Nanobody variants against a Fic family toxin

The target was the toxin component of a Fic family toxin-antitoxin system from Actinomycetes.

Target sequence, possibly a single domain: MNVRIDLAWLLMVAERSTPGDPQVTDYGALVAAVSRHEAEIFGTPVYTDPQTRAAALLQLLLLVPALERSNALFASAVAYAYLIASGLRIATTPERVRDLARLVKDGTADVHTIAAELRSWSA

Starting nanobody (VHH) binder, numbered sequentially along the chain: EVKLVESGGGLVQPGGSLRLSCAASGGSYLVLRQGWYRQTPGKQRDLVADITLNGFIKYGDSVKGRFTISRDNTKNTVYLQMNSLKPEDTAVYYCARLVLPFDPDFFYQPEYWGQGTQVTVSS

Modelled complex:
């Protein structure tokens, strides 16, 4: 069974992951991230495994900034926290996290490409 | 700095019970995963039980059905109830936490460990 998150969950991660607790400037982006995360087509979830679900969160929060600053750190923390919350053992480096964020912001990676990188973080 | 202090270890007869506690102090952080690991001389630390931010619980195969992990977020404390203890449960038990750091170097994730408490199951 997949872990479900909500707006409060995202706000909790933002508060603890970003220096200086930057203001939320676009609550709509947070709501959109939750809605995408929970998306279904005819009752069938669009994103079915933890890595794909984390990738969908990461991509949206990087491309549609919700905070006044530190959005890359926030989006990365959300993806990481989701994977850990889902019971996965994760081994990665700050460099790999930054490289993934840059790739996503360039607009060249789809959800499945992002999820593949996240799977490579499995310990 | 996060400081973890285990308590509740000791000597017990086979079939007996112990309850371990792990109290945490130190700065503000988001606990992504916390739990218990054990080590016998000459072996690596093995998972006993952990619980994630969203309540996902994992037990080591050898303790399922006998041990129960729980937490009290208001006391910043995690517990391990150990029932039906066997001589093979003899080990040093460590608590550990994985937290979100406020890291300007982007996504440093320290895992914090207590100093351990000895559990001995012997006639």
């Amino acid at each position: 069974m997949n872990v479900r998150i909500d707006l409060a969950w995202l706000l909790m991660v933002a508060e603890r992951s970003t220096p200086g607790d930057p203001q939320v400037t676009d609550y709509g982006a947070l709501v959109a991230a939750v809605s995408r995360h929970e998306a279904e087509i005819f009752g069938t979830p669009v994103y079915t495994d933890p890595q794909t679900r984390a990738a969908a969160l990461l991509q949206l929060l990087l491309l549609v900034p919700a905070l006044e600053r530190s959005n890359a750190l926030f989006a990365s923390a959300v993806a990481y926290a989701y994977l850990i919350a889902s019971g996965l053992r994760i081994a990665t480096t700050p460099e790999r996290v930054r490289d993934l964020a840059r790739l996503v912001k360039d607009g060249t990676a789809d959800v499945h490409t992002i999820a593949a990188e996240l799977r490579s973080w499995s310990a | 700095e996060v400081k973890l202090v285990e308590s509740g270890g000791g000597l017990v007869q086979p079939g007996g019970s112990l309850r371990l506690s792990c109290a945490a102090s130190g700065g503000s952080y988001l606990v992504l995963r916390q739990g218990w690991y054990r080590q016998t001389p000459g072996k690596q630390r093995d998972l006993v039980a952990d619980i994630t931010l969203n309540g996902f619980i994992k037990y080591g195969d050898s303790v399922k059905g006998r041990f129960t992990i729980s937490r009290d977020n208001t006391k910043n404390t995690v517990y391990l109830q150990m029932n039906s203890l066997k001589p093979e449960d003899t080990a040093v038990y460590y608590c550990a936490r994985l937290v979100l750091p406020f890291d300007p170097d982007f996504f440093y994730q320290p895992e914090y460990w207590g100093q351990g408490t000895q559990v001995t199951v012997s006639s």

All structures and changes in binding reported here were predicted by computation, and none was measured.

Variant 1. With D50Y in CDR2 and P101S in CDR3, the predicted affinity of the binder for the target fell sharply. Binder D50 had formed a salt bridge with target R89, whereas P101 had only grazed target R16. The variant could not be placed reliably, so its new contacts were unknown. Loss of the charge pair was a plausible cause, although the replacements were not separated. The starting design remained the parent sequence.

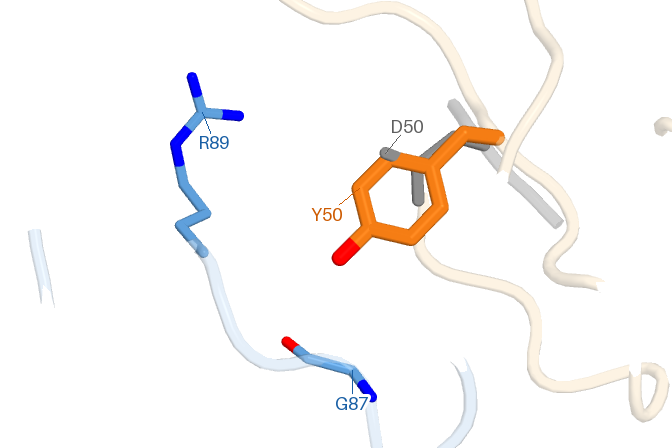
D50Y beside target G87 and R89, with the old side chain in gray, the new one in orange and target residues in blue. Only one of the repeated predictions is pictured each time, with dashes for its possible hydrogen bonds; the text follows the consensus of the predictions, so the two can differ.

Variant 2. Following R33Y in CDR1, the modelled complex showed impaired binding. Binder R33 had rested against target R89 despite their shared positive charge. Tyrosine removed that like-charge pairing and lay against both I84 and R89 of the target, while binder F107 lost contact with target Y80. The local change looked favorable and did not explain the decline. The replacement was dropped.

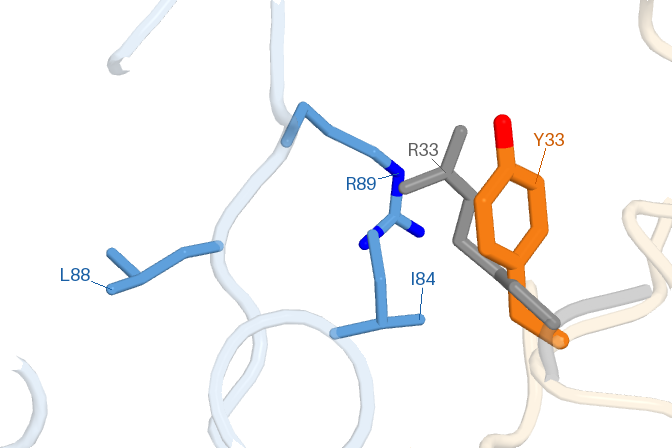
R33Y with target I84, L88 and R89.

Variant 3. Logged F56L in CDR2. Predicted affinity for the target: greatly improved. Phenylalanine had sat against G87 in a target loop, and leucine instead met the neighboring helical residue S86. Binder N54 gained a hydrogen bond to the backbone of target R4, and binder F107 reached target P94. The smaller, more flexible side chain may have let CDR2 settle better at the end of the helix. This variant became the parent sequence.

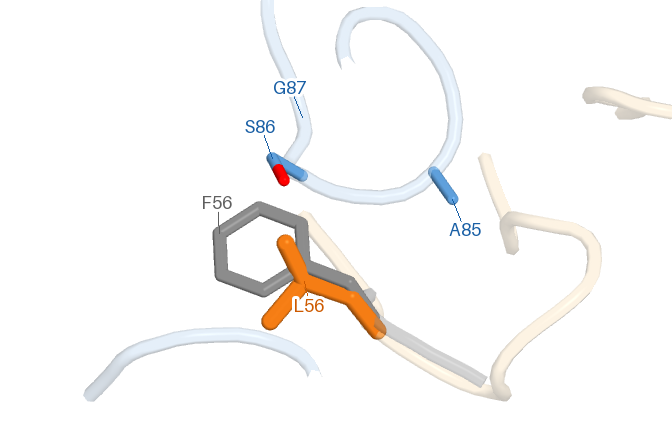
F56L near target A85, S86 and G87.

Variant 4. The prediction was that L98D in CDR3 weakened binding. Leucine had made a hydrophobic contact with target I84. Aspartate exchanged it for a hydrogen bond to target Y80, and binder R33 came into contact with target I84. The new bond probably did not repay the cost of stripping water from a carboxylate beside a nonpolar surface. Binder L98 was kept.

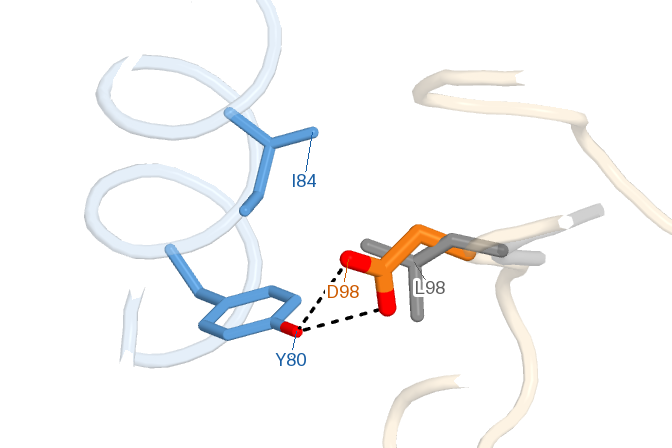
L98D with target Y80 and I84.

Variant 5. With Q34N in CDR1 and L53I in CDR2, the computed affinity rose. Binder position 34 had no consistent contact with the target before or after. Binder L53 had lain against target W9 and M12, while isoleucine touched M12 and A85, and the backbone of binder S28 gained a hydrogen bond to target R16. The beta-branched side chain may have fitted better between these helical residues, but an indirect contribution from Q34N could not be excluded. Both replacements joined F56L in the parent sequence.

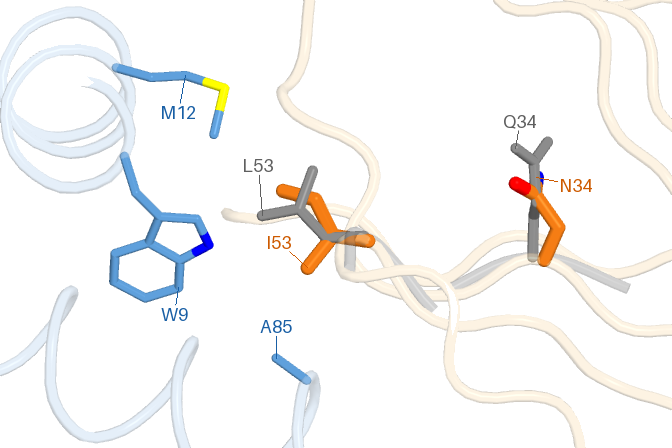
L53I and Q34N, shown with target W9, M12 and A85.

Variant 6. Following T52N in CDR2, the complex showed severely impaired binding in the prediction. Threonine had rested on target A85 and hydrogen-bonded to its backbone. Asparagine did the same and also bonded to the backbone of target I84. CDR3 gained contacts too, but binder L30 lost target M12, binder N54 lost target V3, and the bond from the binder S28 backbone to target R16 disappeared. The longer side chain may have shifted the binder out of its better fit. The parent sequence was unchanged.

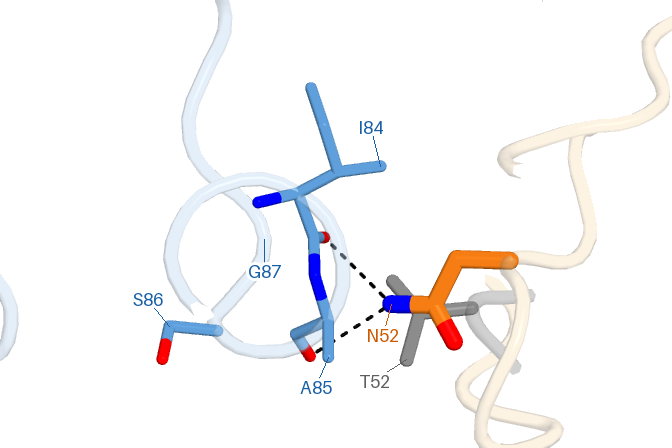
T52N beside target I84, A85, S86 and G87.

Variant 7. Logged R33I in CDR1. Computed affinity for the target: much worse. Isoleucine met target I84 in place of R89. CDR3 picked up contacts with target T18, S76 and Y80, while binder S28 lost its backbone bond to target R16. As with tyrosine, removing the apparent charge repulsion did not help, which suggested that the long, polar arginine suited this site in a way the contacts did not capture. Binder R33 was kept.

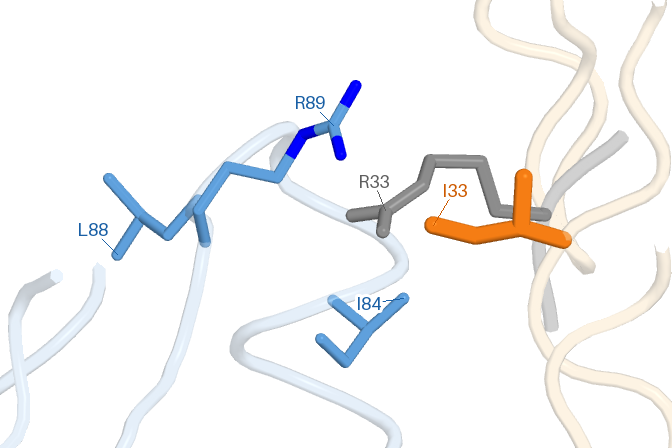
R33I near target I84, L88 and R89.

Variant 8. R33I and T52N together were expected to weaken binding greatly. Binder I33 lay against target I84, and binder N52 bonded to the backbone of target A85. The salt bridge from binder D50 to target R89 was lost, as was the contact of binder L56 with target S86. Each replacement had been unfavorable alone, and neither rescued the other. Both were dropped.

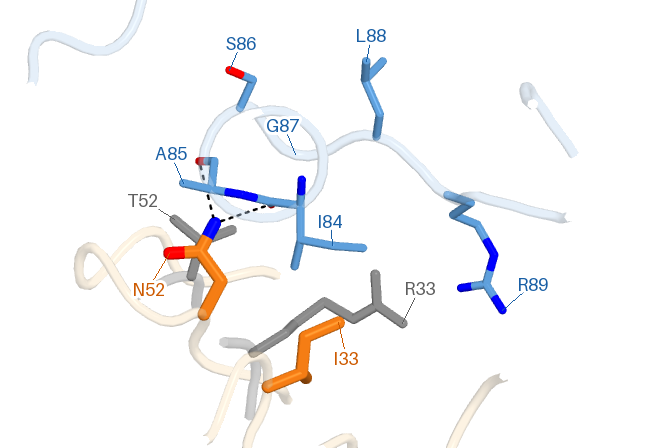
T52N and R33I along the target segment from I84 to R89.

Variant 9. With P104G in CDR3, the predicted affinity stayed about where it was. Proline had only brushed target L73, and glycine made similarly faint contact with target S17, P19 and L73. Nearby binder residues rearranged: L100 reached target S17, P101 reached target Y80, and F102 moved from target R16 to L73. Binder R33 also came away from target R89. These gains and losses were apparently minor or offsetting, and the parent sequence was retained.

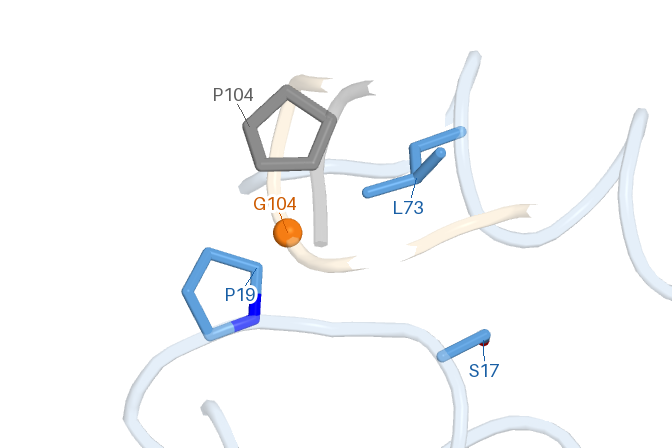
P104G with target S17, P19 and L73.

Variant 10. Following L32Y in CDR1, predicted binding was badly impaired. Leucine had nestled against Y80, A81 and I84 on a target helix. No dependable arrangement of the complex emerged for tyrosine. The earlier contacts suggested a snug hydrophobic site, with too little room for a rigid ring and its polar hydroxyl. Binder L32 was kept.

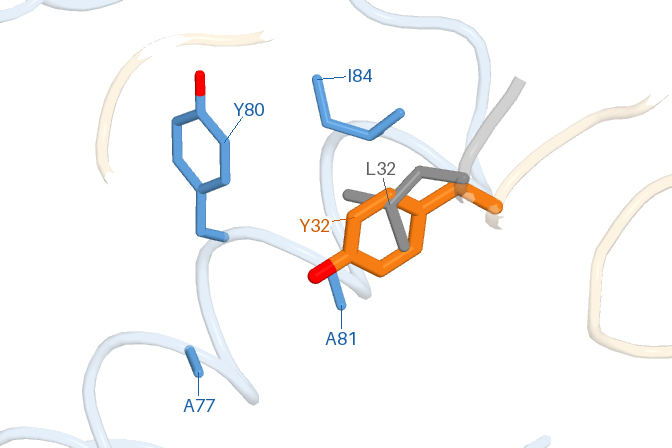
L32Y beside target A77, Y80, A81 and I84.

Variant 11. Logged Y29D in CDR1. Modelled affinity for the target: roughly maintained. Binder Y29 had hydrogen-bonded to target R16 through its backbone, whereas aspartate made only marginal contact with that arginine. No salt bridge appeared despite the opposite charges. Neither the aromatic ring nor the backbone bond seemed essential, but the replacement offered no clear gain and was not carried forward.

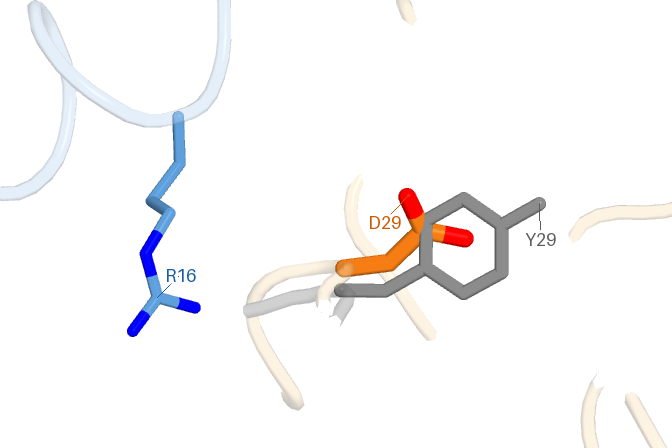
Y29D near target R16.

Variant 12. The prediction was that S28N in CDR1 left binding essentially unchanged. The backbone hydrogen bond from binder S28 to target R16 gave way to a glancing contact, and binder L100 gained contact with target S17. Like its neighbor at position 29, this binder position appeared to tolerate a different polar residue. The parent sequence stayed as it was.

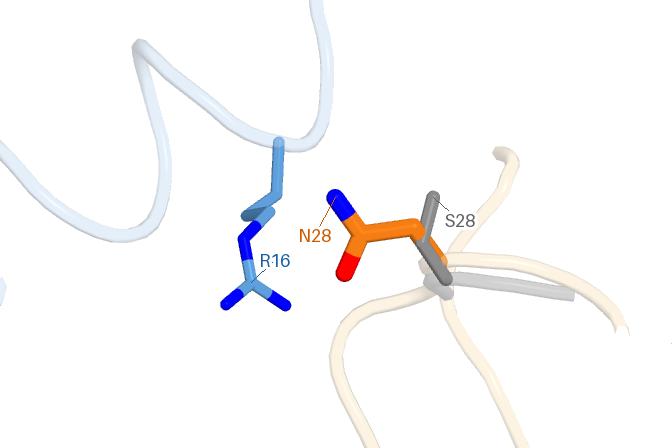
S28N near target R16.

Variant 13. With T52N in CDR2 and F106A in CDR3, the computed affinity fell steeply. Binder N52 again touched target A85 and bonded to the backbones of target I84 and A85. Binder F106 had only skimmed target V97, and alanine was just as tenuous against target P94. Binder S28 lost its backbone bond to target R16, and binder L56 left target S86. Since T52N alone had produced a large fall, the effect of F106A could not be read. Neither was adopted.

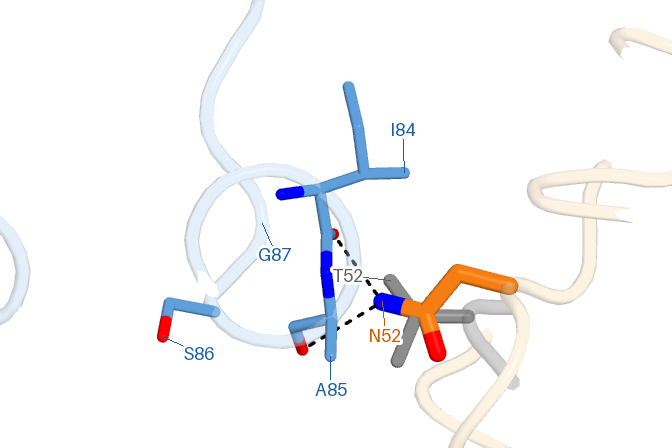
T52N with target I84, A85, S86 and G87.

Variant 14. Following L30Y in CDR1, the modelled complex showed much poorer binding. Leucine had fitted against M12, V13 and R16 on a target helix, and tyrosine kept M12 and R16 but lost V13. Binder L100 lost target A77 and binder S28 lost its backbone bond to target R16, although binder F106 reached target Y80. The ring was probably too bulky to sit as closely as leucine had. Binder L30 was kept.

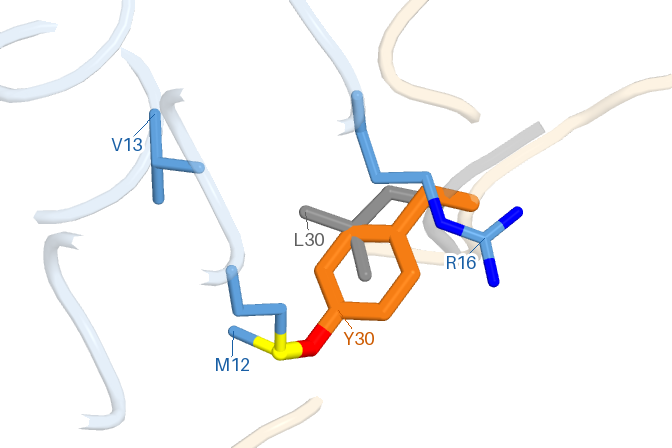
L30Y beside target M12, V13 and R16.

Variant 15. Logged T52N in CDR2 with P104G in CDR3. Predicted affinity for the target: greatly worsened. Binder N52 again added a bond to the backbone of target I84, while binder position 104 remained at the fringe of target L73. Binder L30 and N54 lost target M12 and V3 respectively, and Y37 in the binder framework lost its hydrogen bond to target R89. Because P104G alone had been neutral, T52N was the likely cause. The parent sequence was retained.

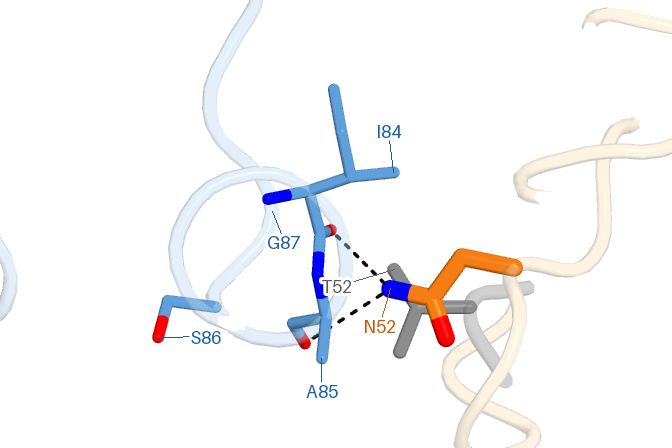
T52N along the target segment from I84 to G87.

Variant 16. R33E in CDR1 with N54W in CDR2 was expected to weaken binding severely. Binder R33 had lain against target R89, and binder N54 had touched target V3 and A85 while hydrogen-bonding to target W9. The variant had no trustworthy placement, so there was no evidence that glutamate paired with target R89. Tryptophan may have overfilled its site, but other replacements of binder R33 had also been unfavorable, and either change could have contributed. Both were dropped.

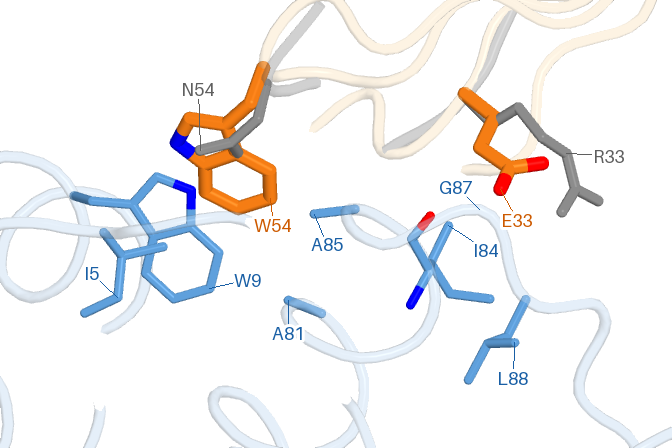
N54W and R33E laid onto the pose of the parent sequence, with target I5, W9, A81, I84, A85, G87 and L88.

Variant 17. With N54F in CDR2, the predicted affinity fell a long way. Phenylalanine contacted target V3, I5, W9 and A85, but could not supply the hydrogen bond that asparagine had made to target W9. Binder I53 also lost target M12. New contacts from binder R33 to the backbone of target L88, and from binder F102 to target T18 and P19, did not compensate. A compact hydrogen-bonding partner seemed to suit this site better than broader hydrophobic coverage. Binder N54 was kept.

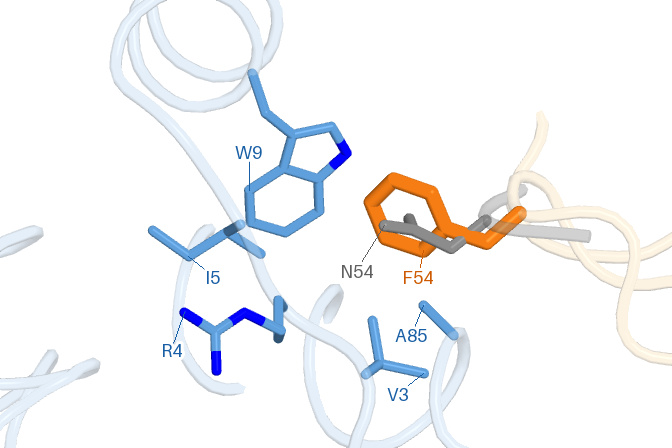
N54F among target V3, R4, I5, W9 and A85.

Variant 18. Following T52K and N54M in CDR2, computed binding was heavily impaired. Binder T52 had hydrogen-bonded to the backbone of target A85, and binder N54 to target W9. The modelled complex was too uncertain to assign new contacts. Long side chains in place of these short polar ones plausibly disrupted the close approach of CDR2, though their separate effects were unresolved. Neither was carried forward.

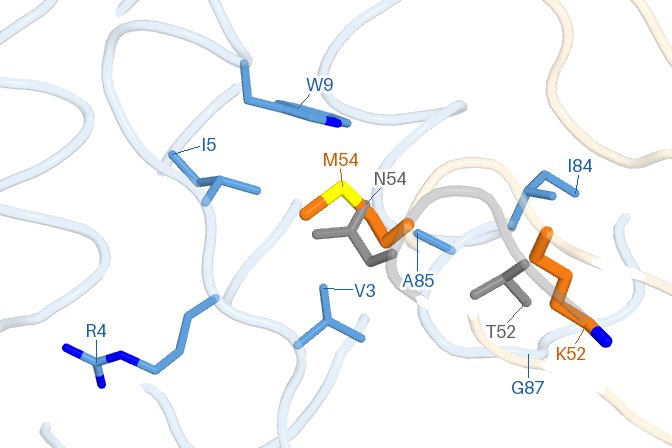
N54M and T52K with target V3, R4, I5, W9, I84, A85 and G87.

The best design overall was variant 5, which carried Q34N, L53I and F56L and was predicted to bind far better than the starting nanobody.

Final sequence: EVKLVESGGGLVQPGGSLRLSCAASGGSYLVLRNGWYRQTPGKQRDLVADITINGLIKYGDSVKGRFTISRDNTKNTVYLQMNSLKPEDTAVYYCARLVLPFDPDFFYQPEYWGQGTQVTVSS

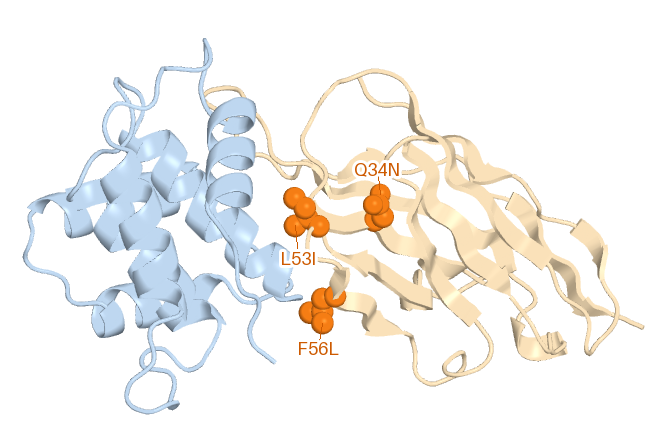
The whole final complex, with the target in pale blue, the binder in pale orange and the side chains changed by Q34N, L53I and F56L as orange spheres.

Taken together, the predictions favored medium-sized aliphatic side chains against the target helices: binder L30 on target M12, V13 and R16, binder L32 on target Y80, A81 and I84, and binder L98 on target I84. In CDR2 they favored leucine over phenylalanine at position 56, beside target S86, which was the only improvement traced to a single replacement. Isoleucine at binder position 53, against target M12 and A85, was favored in combination with Q34N.

The preferred polar contacts came from short side chains, with binder T52 bonding to the backbone of target A85 and binder N54 to target W9. Around target R89, the favored design retained the salt bridge from binder D50 and the hydrogen bond from binder Y37, although neither position was tested alone. Arginine fared best among the residues tried at binder position 33, despite the like charge nearby. Binder positions 28, 29 and 104 accepted the replacements tried with little predicted effect.

The predictions argued against tyrosine at binder positions 30 and 32, phenylalanine at 54, aspartate at 98 and asparagine at 52. For this target they favored preserving the close fit of compact side chains, and an added hydrogen bond or a wider hydrophobic contact was not in itself a sign of better predicted binding.